# An antibody Fv against a Mycena Y3-like domain

The starting design is an antibody Fv whose heavy and light chain loops sit across a largely helical face of its target, a glycan binding protein Y3-like domain-containing protein from Mycena.

Target: MFQNLISLLTVAVLATMANAEGCYNGGNTNASPCYYQFSEDFCSDVVYGTRSECHVLDSKTRCDFSVTGPSGNPAYSDCVYAMAQLNYFCSETGGLKTVNGYQYKLDPNDGGSC

Starting design: VH: QVQLQESGPGLVKPSETLSLTCTVSGFSIDGRFWHWVRQAPGKGLEWLGVIQDGVPAKYNTPFTSRLTISVDTSKNQFSLKLSSVTAADTAVYYCARFSGSTFAHWGQGTLVTVSS VL: EIVLTQSPDFQSVTPKEKVTITCRASQSVSKYLHWYQQKPDQSPKLLIKHASELVSGIPSRFSGSGSGTDFTLTINSLEAEDAATYYCQQSYNQFTTFGQGTKLEIK

Structure prediction before any mutation:
């Protein structure tokens, strides 16, 4: 759906996007466990602007989360909505979703270490 | 501290709908994972389903046609409706919060008896 | 569906002795296996999370081990208050399941 465009446009700029949104193509099939185990903790932190977190899911998989956007703090409810939508539509691969000017990432990746 | 309390009728007639509410206090319900679990007399724990506001609930397979779980964020409550009940649905019903991979917070449970 | 099978279903045990309860998962749940204690007419109480992490306030005679599919709850030097039913639970994803339970009685 958005594979080639999204993989090139991971910066926190508004560009483009060409659609920086959508599910990742291929890769790890464990986005739903990443979402279930860690999304509430990720969304609960208040940060200025951009933040990334990595969590080890198991010996084979890590979970990469981020929020990227302008200065200010992303709203908790927007983060929860974005992560829930990514889990619902992109449960196997994860992906990117923009809500109110902030881009959220849910990204299961190979390798059991951050 | 997070506290959960189940409420609803303790007696339901066969073929009717069992309806329970879990009231959450000390913590906002919005955006979090809330579960229902039941336990028939003398039996083990049986997971029923989970809800997070903003997405469709997920249900244990035997219950997908009869069970609805919903959230009312304005009252800080989530609810269970189980239709077409029989005596086999007699159980203690628990609500629980999933956090940190576990169910550390449970309601005290409420017994619902299905009887004529 | 991930099925959890506990063993034994029932055990009668002398105080001060060591008790071992096992839980086997039908497929790997990594570390996402947890142990609960339930006494009559009470809600389940979390004892061990992530296979081996003792929950704050739980006595150190409780311990857990395992990863993947095979897990063990151990009670060293059993006390009378430990008479209860014990459940394992996997929470790898939103479709959580419980073991069938192990009832522990004191002789």
């Amino acid at each position: 759906m958005f594979q080639n465009l999204i993989s090139l446009l991971t910066v926190a700029v508004l560009a483009t996007m060409a659609n920086a949104e959508g599910c990742y193509n291929g890769g790890n099939t464990n986005a739903s466990p990443c979402y279930y185990q860690f999304s509430e903790d990720f969304c609960s932190d208040v940060v200025y602007g951009t933040r990334s977190e990595c969590h080890v899911l198991d010996s084979k998989t890590r979970c990469d989360f981020s929020v990227t956007g302008p200065s200010g703090n992303p709203a908790y409810s927007d983060c929860v909505y974005a992560m829930a939508q990514l889990n619902y539509f992109c449960s196997e691969t994860g992906g990117l979703k923009t809500v109110n000017g902030y881009q959220y990432k849910l990204d299961p990746n190979d390798g059991g270490s951050c | 501290q997070v506290q959960l309390q189940e409420s609803g009728p303790g007696l339901v007639k066969p073929s009717e709908t069992l309806s329970l509410t879990c009231t959450v206090s000390g913590f906002s319900i919005d955006g979090r994972f809330w579960h229902w679990v039941r336990q028939a007399p003398g039996k083990g724990l049986e997971w029923l389903g989970v809800i997070q506001d903003g997405v469709p609930a997920k249900y244990n397979t035997p219950f997908t046609s009869r069970l609805t779980i919903s959230v009312d964020t304005s009252k800080n409550q989530f609810s269970l409706k189980l239709s077409s009940v029989t005596a086999a649905d007699t159980a203690v019903y628990y609500c629980a919060r999933f956090s940190g991979s576990t169910f550390a917070h449970w309601g005290q449970g409420t017994l619902v008896t299905v009887s004529s | 569906e991930i099925v959890l099978t506990q063993s034994p279903d029932f055990q009668s045990v002398t105080p001060k002795e060591k008790v071992t309860i096992t839980c086997r998962a039908s497929q790997s749940v990594s570390k996402y296996l947890h142990w609960y204690q339930q006494k009559p007419d009470q809600s389940p109480k979390l004892l061990i999370k992530h296979a081996s992490e003792l929950v704050s306030g739980i006595p150190s005679r409780f311990s857990g081990s395992g990863s993947g599919t095979d897990f063990t709850l151990t009670i060293n030097s059993l006390e009378a208050e430990d008479a209860a039913t014990y459940y394992c639970q996997q929470s790898y994803n939103q479709f959580t399941t419980f073991g069938q339970g192990t009832k522990l009685e004191i002789k």

Every structure and outcome here is computed, and none of these binders has been made or measured. Numbering is sequential along each chain rather than following an antibody scheme. Binder residues are marked heavy or light, and all others belong to the target.

At the centre, target Tyr36 lies against heavy Phe33, heavy Phe98 and light Gln94, and hydrogen-bonds to heavy His35. Heavy Arg32 and heavy Arg97 pair with target Glu40, while light Tyr32 and light Tyr92 reach from target Gln37 to the strand carrying Leu57. Each step alters the baseline, the best design so far.

## Around target Glu40 and the central helix

Step 1 swaps heavy arginine 32 to glutamine and heavy serine 99 to isoleucine. The arginine forms a salt bridge with Glu40 and a hydrogen bond with Tyr76, while the serine grazes Glu40. The pair renders the binder far less potent in prediction. No reliable pose emerges, though losing a positive charge while adding a greasy group beside Glu40 is a plausible cause.

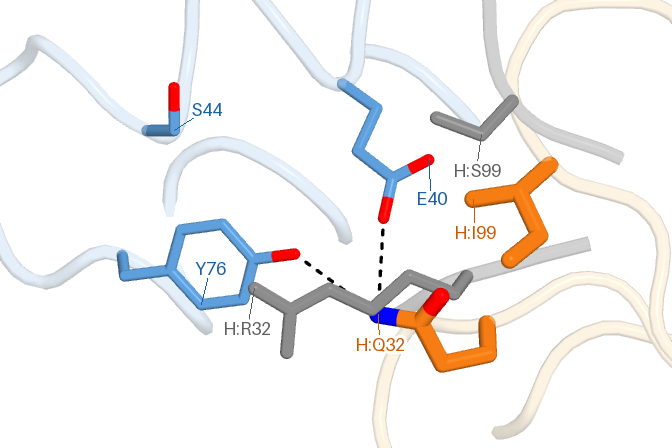
Heavy arginine 32 to glutamine and serine 99 to isoleucine near target Glu40 and Tyr76, with old side chains gray, new ones orange and target residues blue. The close-ups each come from a single predicted structure, whose polar contacts are dashed; some don't hold up in repeat predictions, and the text doesn't count them.

Step 2 swaps heavy valine 55, which rests on Ala84, to phenylalanine, and heavy arginine 97, a partner of Glu40, to tyrosine. The prediction: a much worse binder. The complex cannot be placed with confidence. Tyrosine cannot replace the salt bridge, and phenylalanine may crowd Ala84, so either could be responsible.

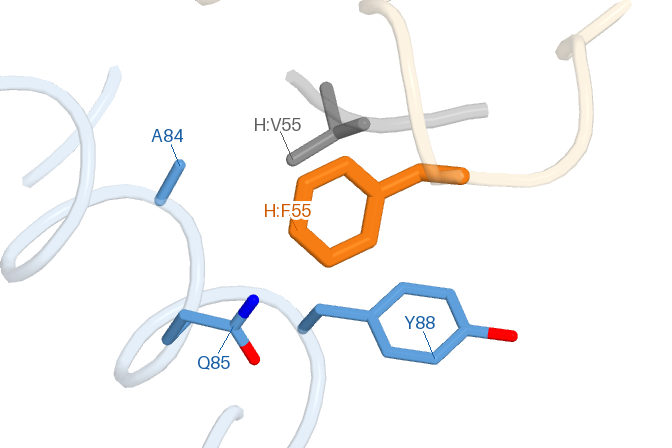
Heavy valine 55 to phenylalanine beside target Ala84, Gln85 and Tyr88.

Step 3 swaps heavy glycine 31 to leucine and light tyrosine 32 to leucine. The glycine skims Tyr76 and Val80, while the tyrosine lies against Gln37 and Leu57 and hydrogen-bonds to the Leu57 backbone. This variant is dropped, as it is predicted to bind far worse. Its pose is uncertain, but leucine lacks the tyrosine's reach and hydroxyl, which may contribute.

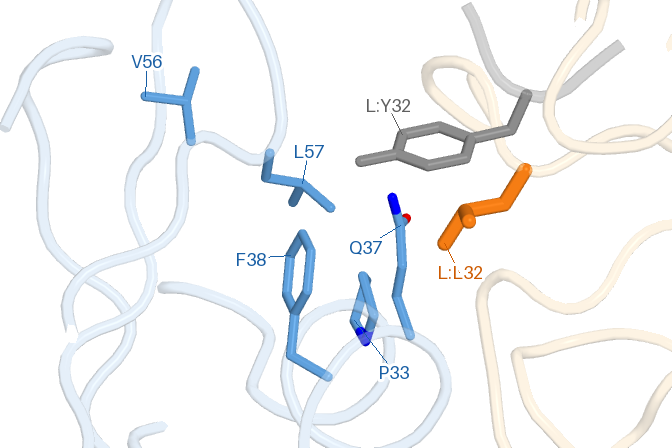
Light tyrosine 32 to leucine near target Gln37, Phe38 and Leu57.

Step 4 swaps heavy phenylalanine 98 to tyrosine and light asparagine 93 to tryptophan. The phenylalanine presses on Tyr36, which the asparagine only brushes. Predicted affinity falls sharply relative to the baseline. With no dependable pose, crowding around Tyr36 by the larger side chains is only a guess.

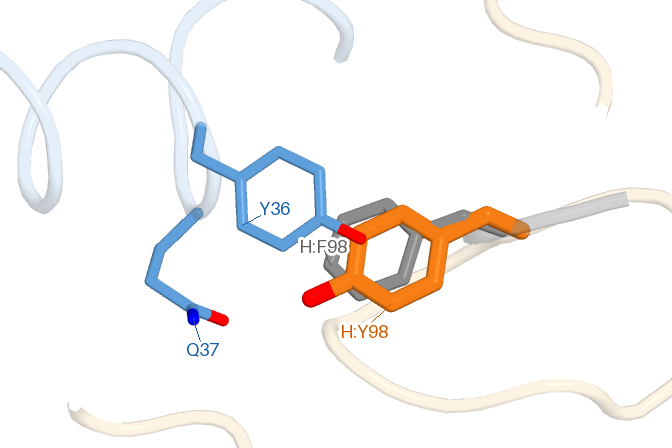
Heavy phenylalanine 98 to tyrosine, laid onto the earlier design's pose, with target Tyr36 and Gln37.

Step 5 swaps heavy proline 56 to isoleucine, heavy glycine 100 to alanine and light glutamine 94 to leucine. The proline just reaches Tyr88, the glycine has no lasting contact, and the glutamine leans on Tyr36. The computed outcome for engagement of the target is a large loss. Light Leu94 still meets Tyr36 and neither new heavy residue holds the target, but heavy His35 loses its hydrogen bond to Tyr36. This suggests a disturbed fit around that ring.

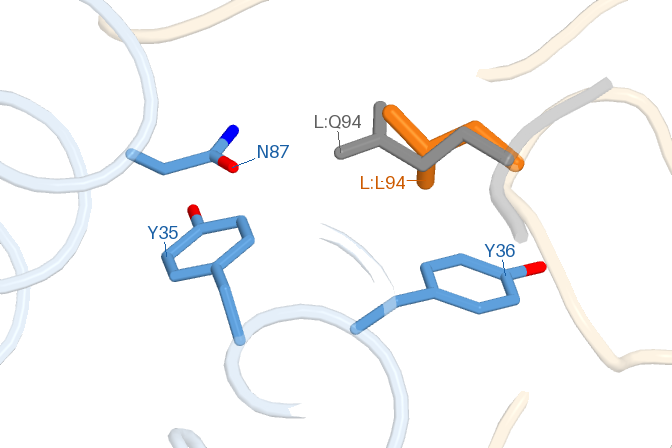
Light glutamine 94 to leucine with target Tyr35, Tyr36 and Asn87.

## The heavy loops and the helix from target Tyr76 to Tyr88

Step 6, still from the starting design, swaps heavy arginine 32 to valine and heavy lysine 58 to isoleucine. The arginine engages Glu40 and Tyr76, while the lysine has no regular partner on the target. The swaps render the binder more potent in prediction, and both enter the baseline.

Heavy Val32 rests against Glu40, and heavy Ile58 stays clear. Elsewhere, the heavy Gly54 backbone hydrogen-bonds to Gln85, heavy Val55 meets Tyr88, and heavy Ser99 hydrogen-bonds to Glu40. The smaller residue may let the loops settle differently, repaying the lost salt bridge, though neither swap is tested alone.

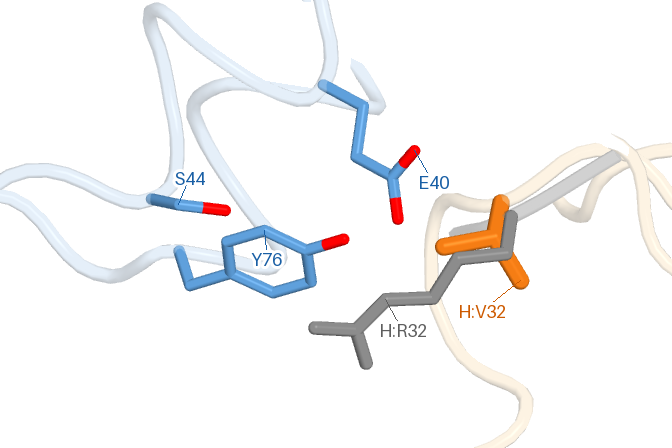
Heavy arginine 32 to valine near target Glu40, Ser44 and Tyr76.

Step 7 swaps heavy aspartate 30, at the fringe of Tyr76 and Ser77, to glutamate, and heavy aspartate 53, which has no stable contact, to tyrosine. The prediction: a better binder, which becomes the baseline. Heavy Glu30 grazes Ser77 and Val80, and heavy Tyr53 grazes Tyr81. Such faint contacts do not explain the gain.

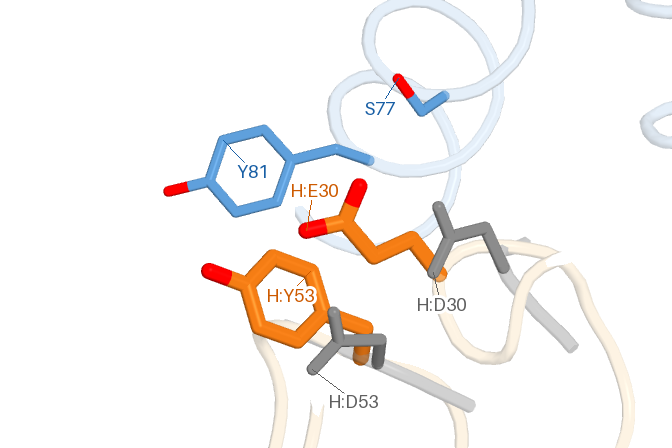
Heavy aspartate 30 to glutamate and aspartate 53 to tyrosine with target Ser77 and Tyr81.

Step 8 swaps heavy glutamine 52 to leucine, heavy arginine 97 to histidine and heavy phenylalanine 98 to isoleucine. These respectively hydrogen-bond to Tyr35, pair with Glu40 and press on Tyr36. The variant is dropped, with far weaker predicted binding. Heavy Leu52 finds Val80, but heavy His97 misses Glu40, heavy Ile98 scarcely reaches Tyr36, and packing loosens at Tyr76, Glu40 and Gln85. Losing the salt bridge and aromatic packing together is the likely cost.

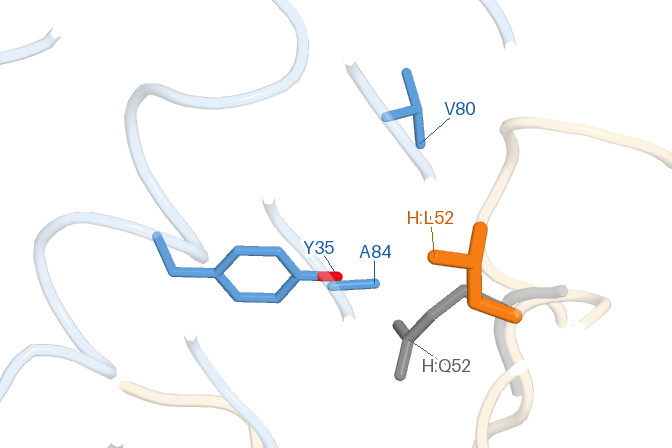
Heavy glutamine 52 to leucine with target Tyr35, Val80 and Ala84.

## Target Gln37, the adjoining strand and the rim

Step 9 swaps heavy serine 101, which hydrogen-bonds to Gln37, to asparagine, and light tyrosine 32, which spans Gln37 and Leu57, to leucine. Computed affinity drops far below the baseline. No trustworthy pose results. The swap shared with step 3 casts suspicion on losing the tyrosine, without proving it responsible.

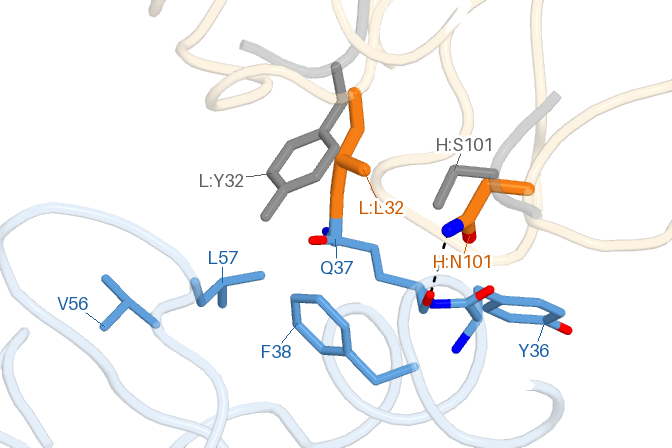
Light tyrosine 32 to leucine and heavy serine 101 to asparagine near target Tyr36, Gln37 and Leu57.

Step 10 swaps heavy phenylalanine 27 to tyrosine, heavy serine 101 to leucine and light tyrosine 92 to valine. The phenylalanine now rests on Tyr76, the serine bonds to Gln37, and the tyrosine covers Pro33 and Leu57 while hydrogen-bonding to Asp58. The predicted outcome for engagement is a large loss. The pose is unresolved, but leucine and valine side chains cannot supply those hydrogen bonds, which may matter.

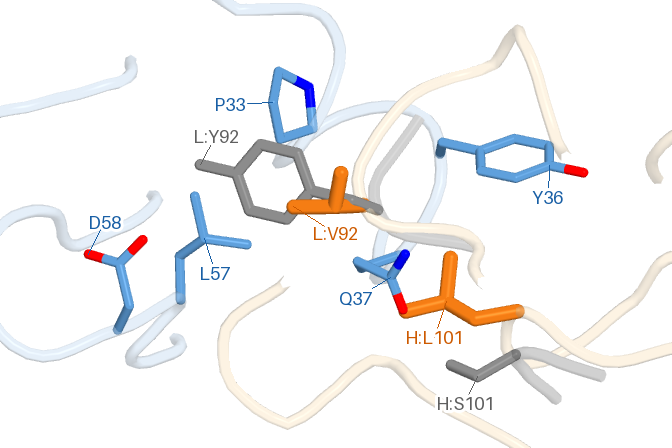
Light tyrosine 92 to valine and heavy serine 101 to leucine, laid onto the earlier design's pose, with target Pro33, Gln37, Leu57 and Asp58.

Step 11 swaps heavy valine 32 to methionine, heavy glutamine 52 to leucine and heavy proline 56 to tyrosine. In the baseline, the valine touches Glu40 and Val80, the glutamine bonds to Tyr35, and the proline sits on Tyr88. The swaps leave predicted potency about the same, so the baseline stands.

Heavy Met32 keeps Glu40, and heavy Leu52 only brushes Tyr35 and Asn87. Heavy Tyr56 lies against Ala84 and Tyr88, hydrogen-bonding to their backbones and to Asn87, while heavy Tyr53 engages Tyr35, Ser39 and Glu40. Contacts with Tyr76 and Gln85 disappear, so gains and losses may cancel.

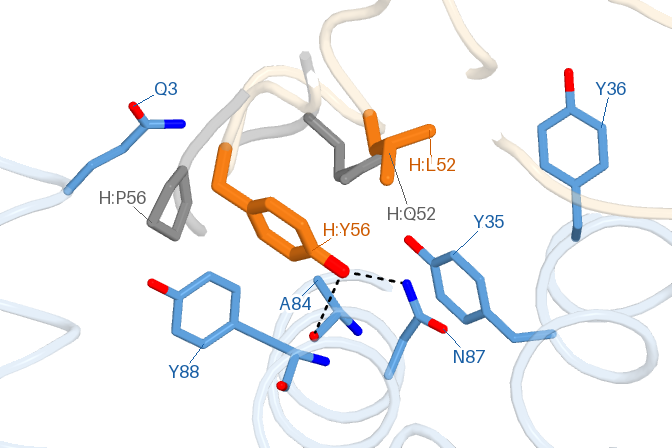
Heavy proline 56 to tyrosine and glutamine 52 to leucine with target Tyr35, Ala84, Asn87 and Tyr88.

Step 12 swaps heavy serine 99, hydrogen-bonded to Glu40, to methionine, and light tyrosine 32, lying on Gln37 and Leu57, to methionine. The prediction: a far worse binder. There is no convincing pose to inspect. Each swap removes a hydroxyl, and a flexible nonpolar chain is probably a poor substitute.

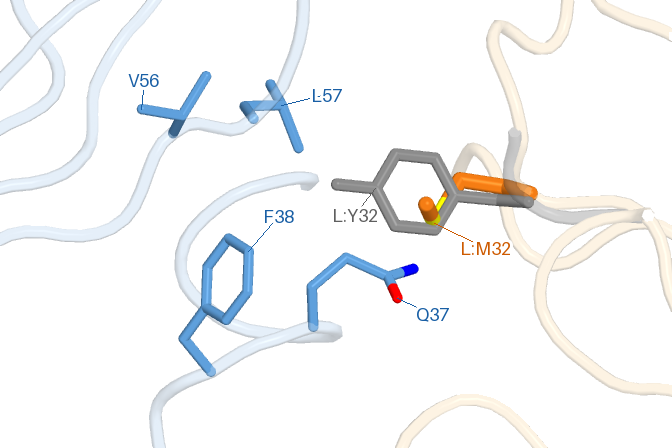
Light tyrosine 32 to methionine, laid onto the earlier design's pose, with target Gln37 and Leu57.

Step 13 swaps light tyrosine 32, on Gln37 and Leu57, to isoleucine, and light asparagine 93, at the edge of Tyr36, to glutamine. The variant is dropped, as it is expected to bind much worse. Light Ile32 still touches Leu57 but loses the backbone bond and Gln37, while light Gln93 skims Asn30, Ser32 and Tyr36. Despite new contacts elsewhere, heavy His35 and heavy Ser101 lose their hydrogen bonds. The tyrosine may therefore help seat both chains.

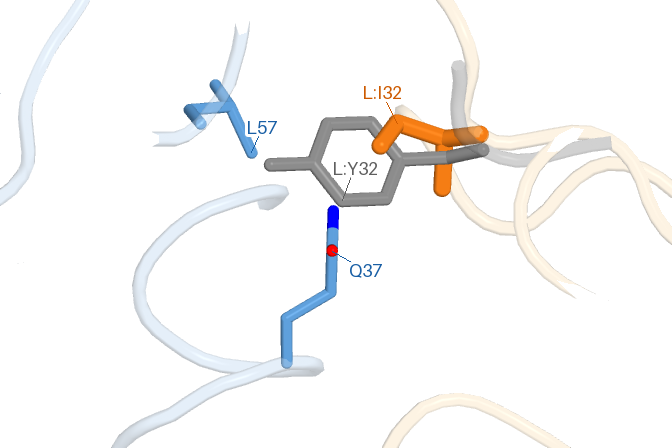
Light tyrosine 32 to isoleucine, with the old binder laid onto the new pose, beside target Gln37 and Leu57.

## The third loops and their surroundings

Step 14 swaps heavy glutamate 30, which grazes Ser77 and Val80, back to aspartate, and heavy alanine 104, which has no consistent contact, to methionine. Predicted affinity decreases relative to the baseline. Heavy Asp30 brushes Val80, and heavy Met104 stays off the target. The light chain gains hydrogen bonds, but heavy chain packing on Tyr76, Gln85 and Tyr88 is lost, suggesting an indirect shift that either swap could cause.

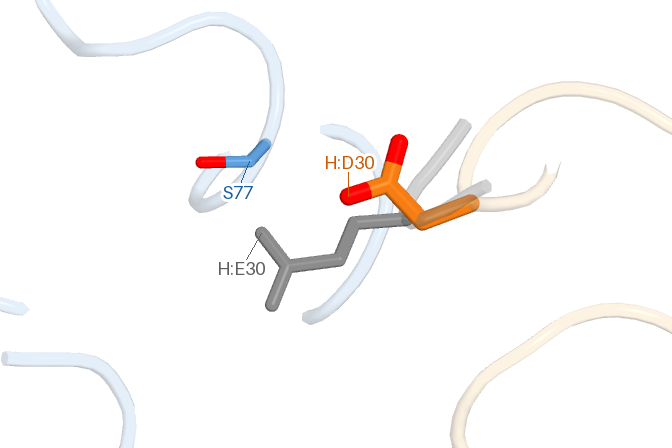
Heavy glutamate 30 to aspartate beside target Ser77.

Step 15 swaps heavy serine 99 to aspartate, heavy serine 101 to arginine and heavy threonine 102 to serine. The old serines hydrogen-bond to Glu40 and Gln37 respectively, while the threonine has no firm contact. The computed outcome for engagement is an improvement, and all three swaps join the baseline.

Heavy Arg101 forms a salt bridge with Asp41, heavy Asp99 only grazes Glu40, and heavy Ser102 remains clear. The light Tyr92 backbone also regains a hydrogen bond to Gln37. The new charge pair plausibly outweighs the lost serine bonds, although its effect is not isolated.

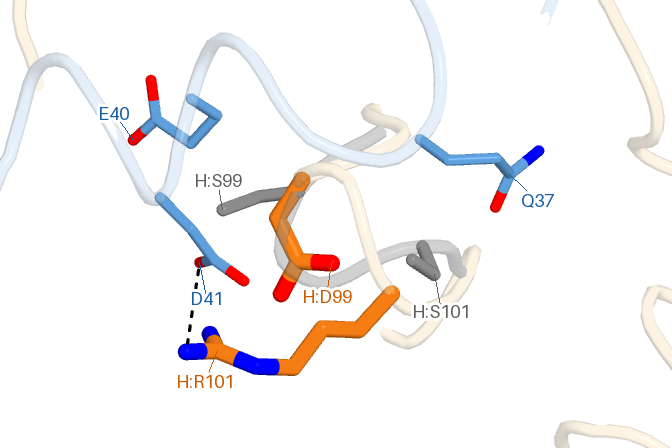
Heavy serine 101 to arginine and serine 99 to aspartate with target Gln37, Glu40 and Asp41.

Step 16 swaps light serine 91 to tyrosine and light tyrosine 92 to isoleucine. Both old residues bond to Gln37 through their backbones, and the tyrosine also engages Pro33, Leu57 and Asp58. The pair renders the binder less potent in prediction and is not kept. The backbone bonds survive, light Tyr91 meets Tyr36 and light Ile92 retains Pro33. However, the isoleucine misses Leu57 and Asp58, and light Gln94 loses Tyr35 and Asn87, which probably outweighs the added packing.

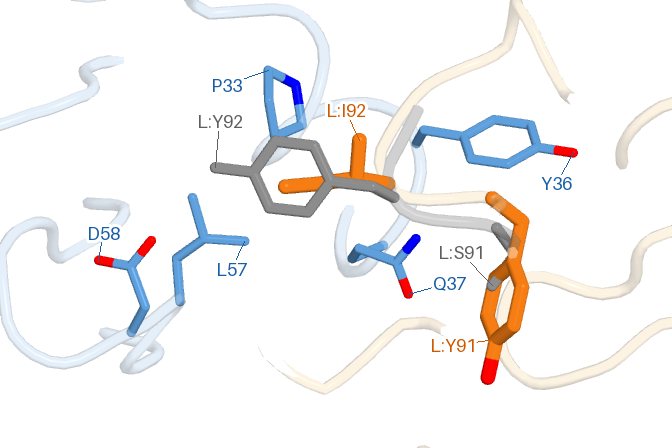
Light tyrosine 92 to isoleucine and serine 91 to tyrosine with target Pro33, Tyr36, Gln37, Leu57 and Asp58.

## The whole interface

The best design is that of step 15, which has a confidently modelled interface and is predicted to bind far better than the start. It carries the heavy chain swaps of steps 6, 7 and 15, with the light chain unchanged.

Final design: VH: QVQLQESGPGLVKPSETLSLTCTVSGFSIEGVFWHWVRQAPGKGLEWLGVIQYGVPAIYNTPFTSRLTISVDTSKNQFSLKLSSVTAADTAVYYCARFDGRSFAHWGQGTLVTVSS VL: EIVLTQSPDFQSVTPKEKVTITCRASQSVSKYLHWYQQKPDQSPKLLIKHASELVSGIPSRFSGSGSGTDFTLTINSLEAEDAATYYCQQSYNQFTTFGQGTKLEIK

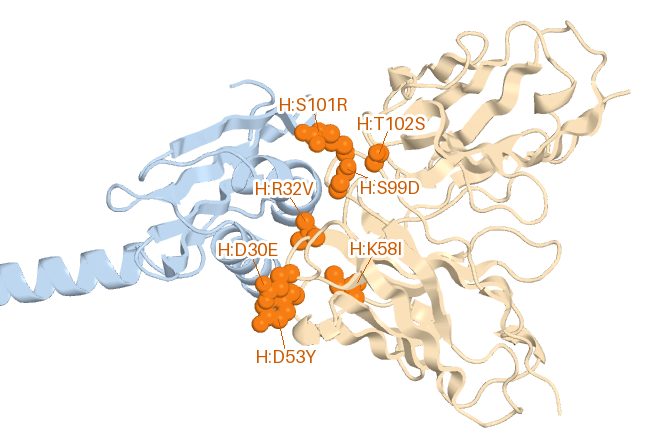
The final complex, with the target pale blue, the binder pale orange and side chains that differ from the start as orange spheres.

The predictions favor an aromatic and polar enclosure for target Tyr36, built from heavy Phe33, heavy His35, heavy Phe98 and light Gln94. They favor tyrosines at light 32 and 92, whose rings cover Leu57 while their hydroxyls can bond to the strand. Arginines at heavy 97 and 101 suit the acidic Glu40 and Asp41, whereas heavy 32 does well with a compact valine. Nonpolar heavy Phe27, heavy Val55 and heavy Pro56 hold the helix from Tyr76 to Tyr88.

Because swaps always come in groups, the cautions are inferences. The predictions disfavor aliphatic replacements for those light chain tyrosines, loss of the charge at heavy 97, reshaping heavy Phe98 and bulky nonpolar residues at heavy 99. They favor new contacts only where the hold around target Tyr36, Glu40 and Leu57 survives.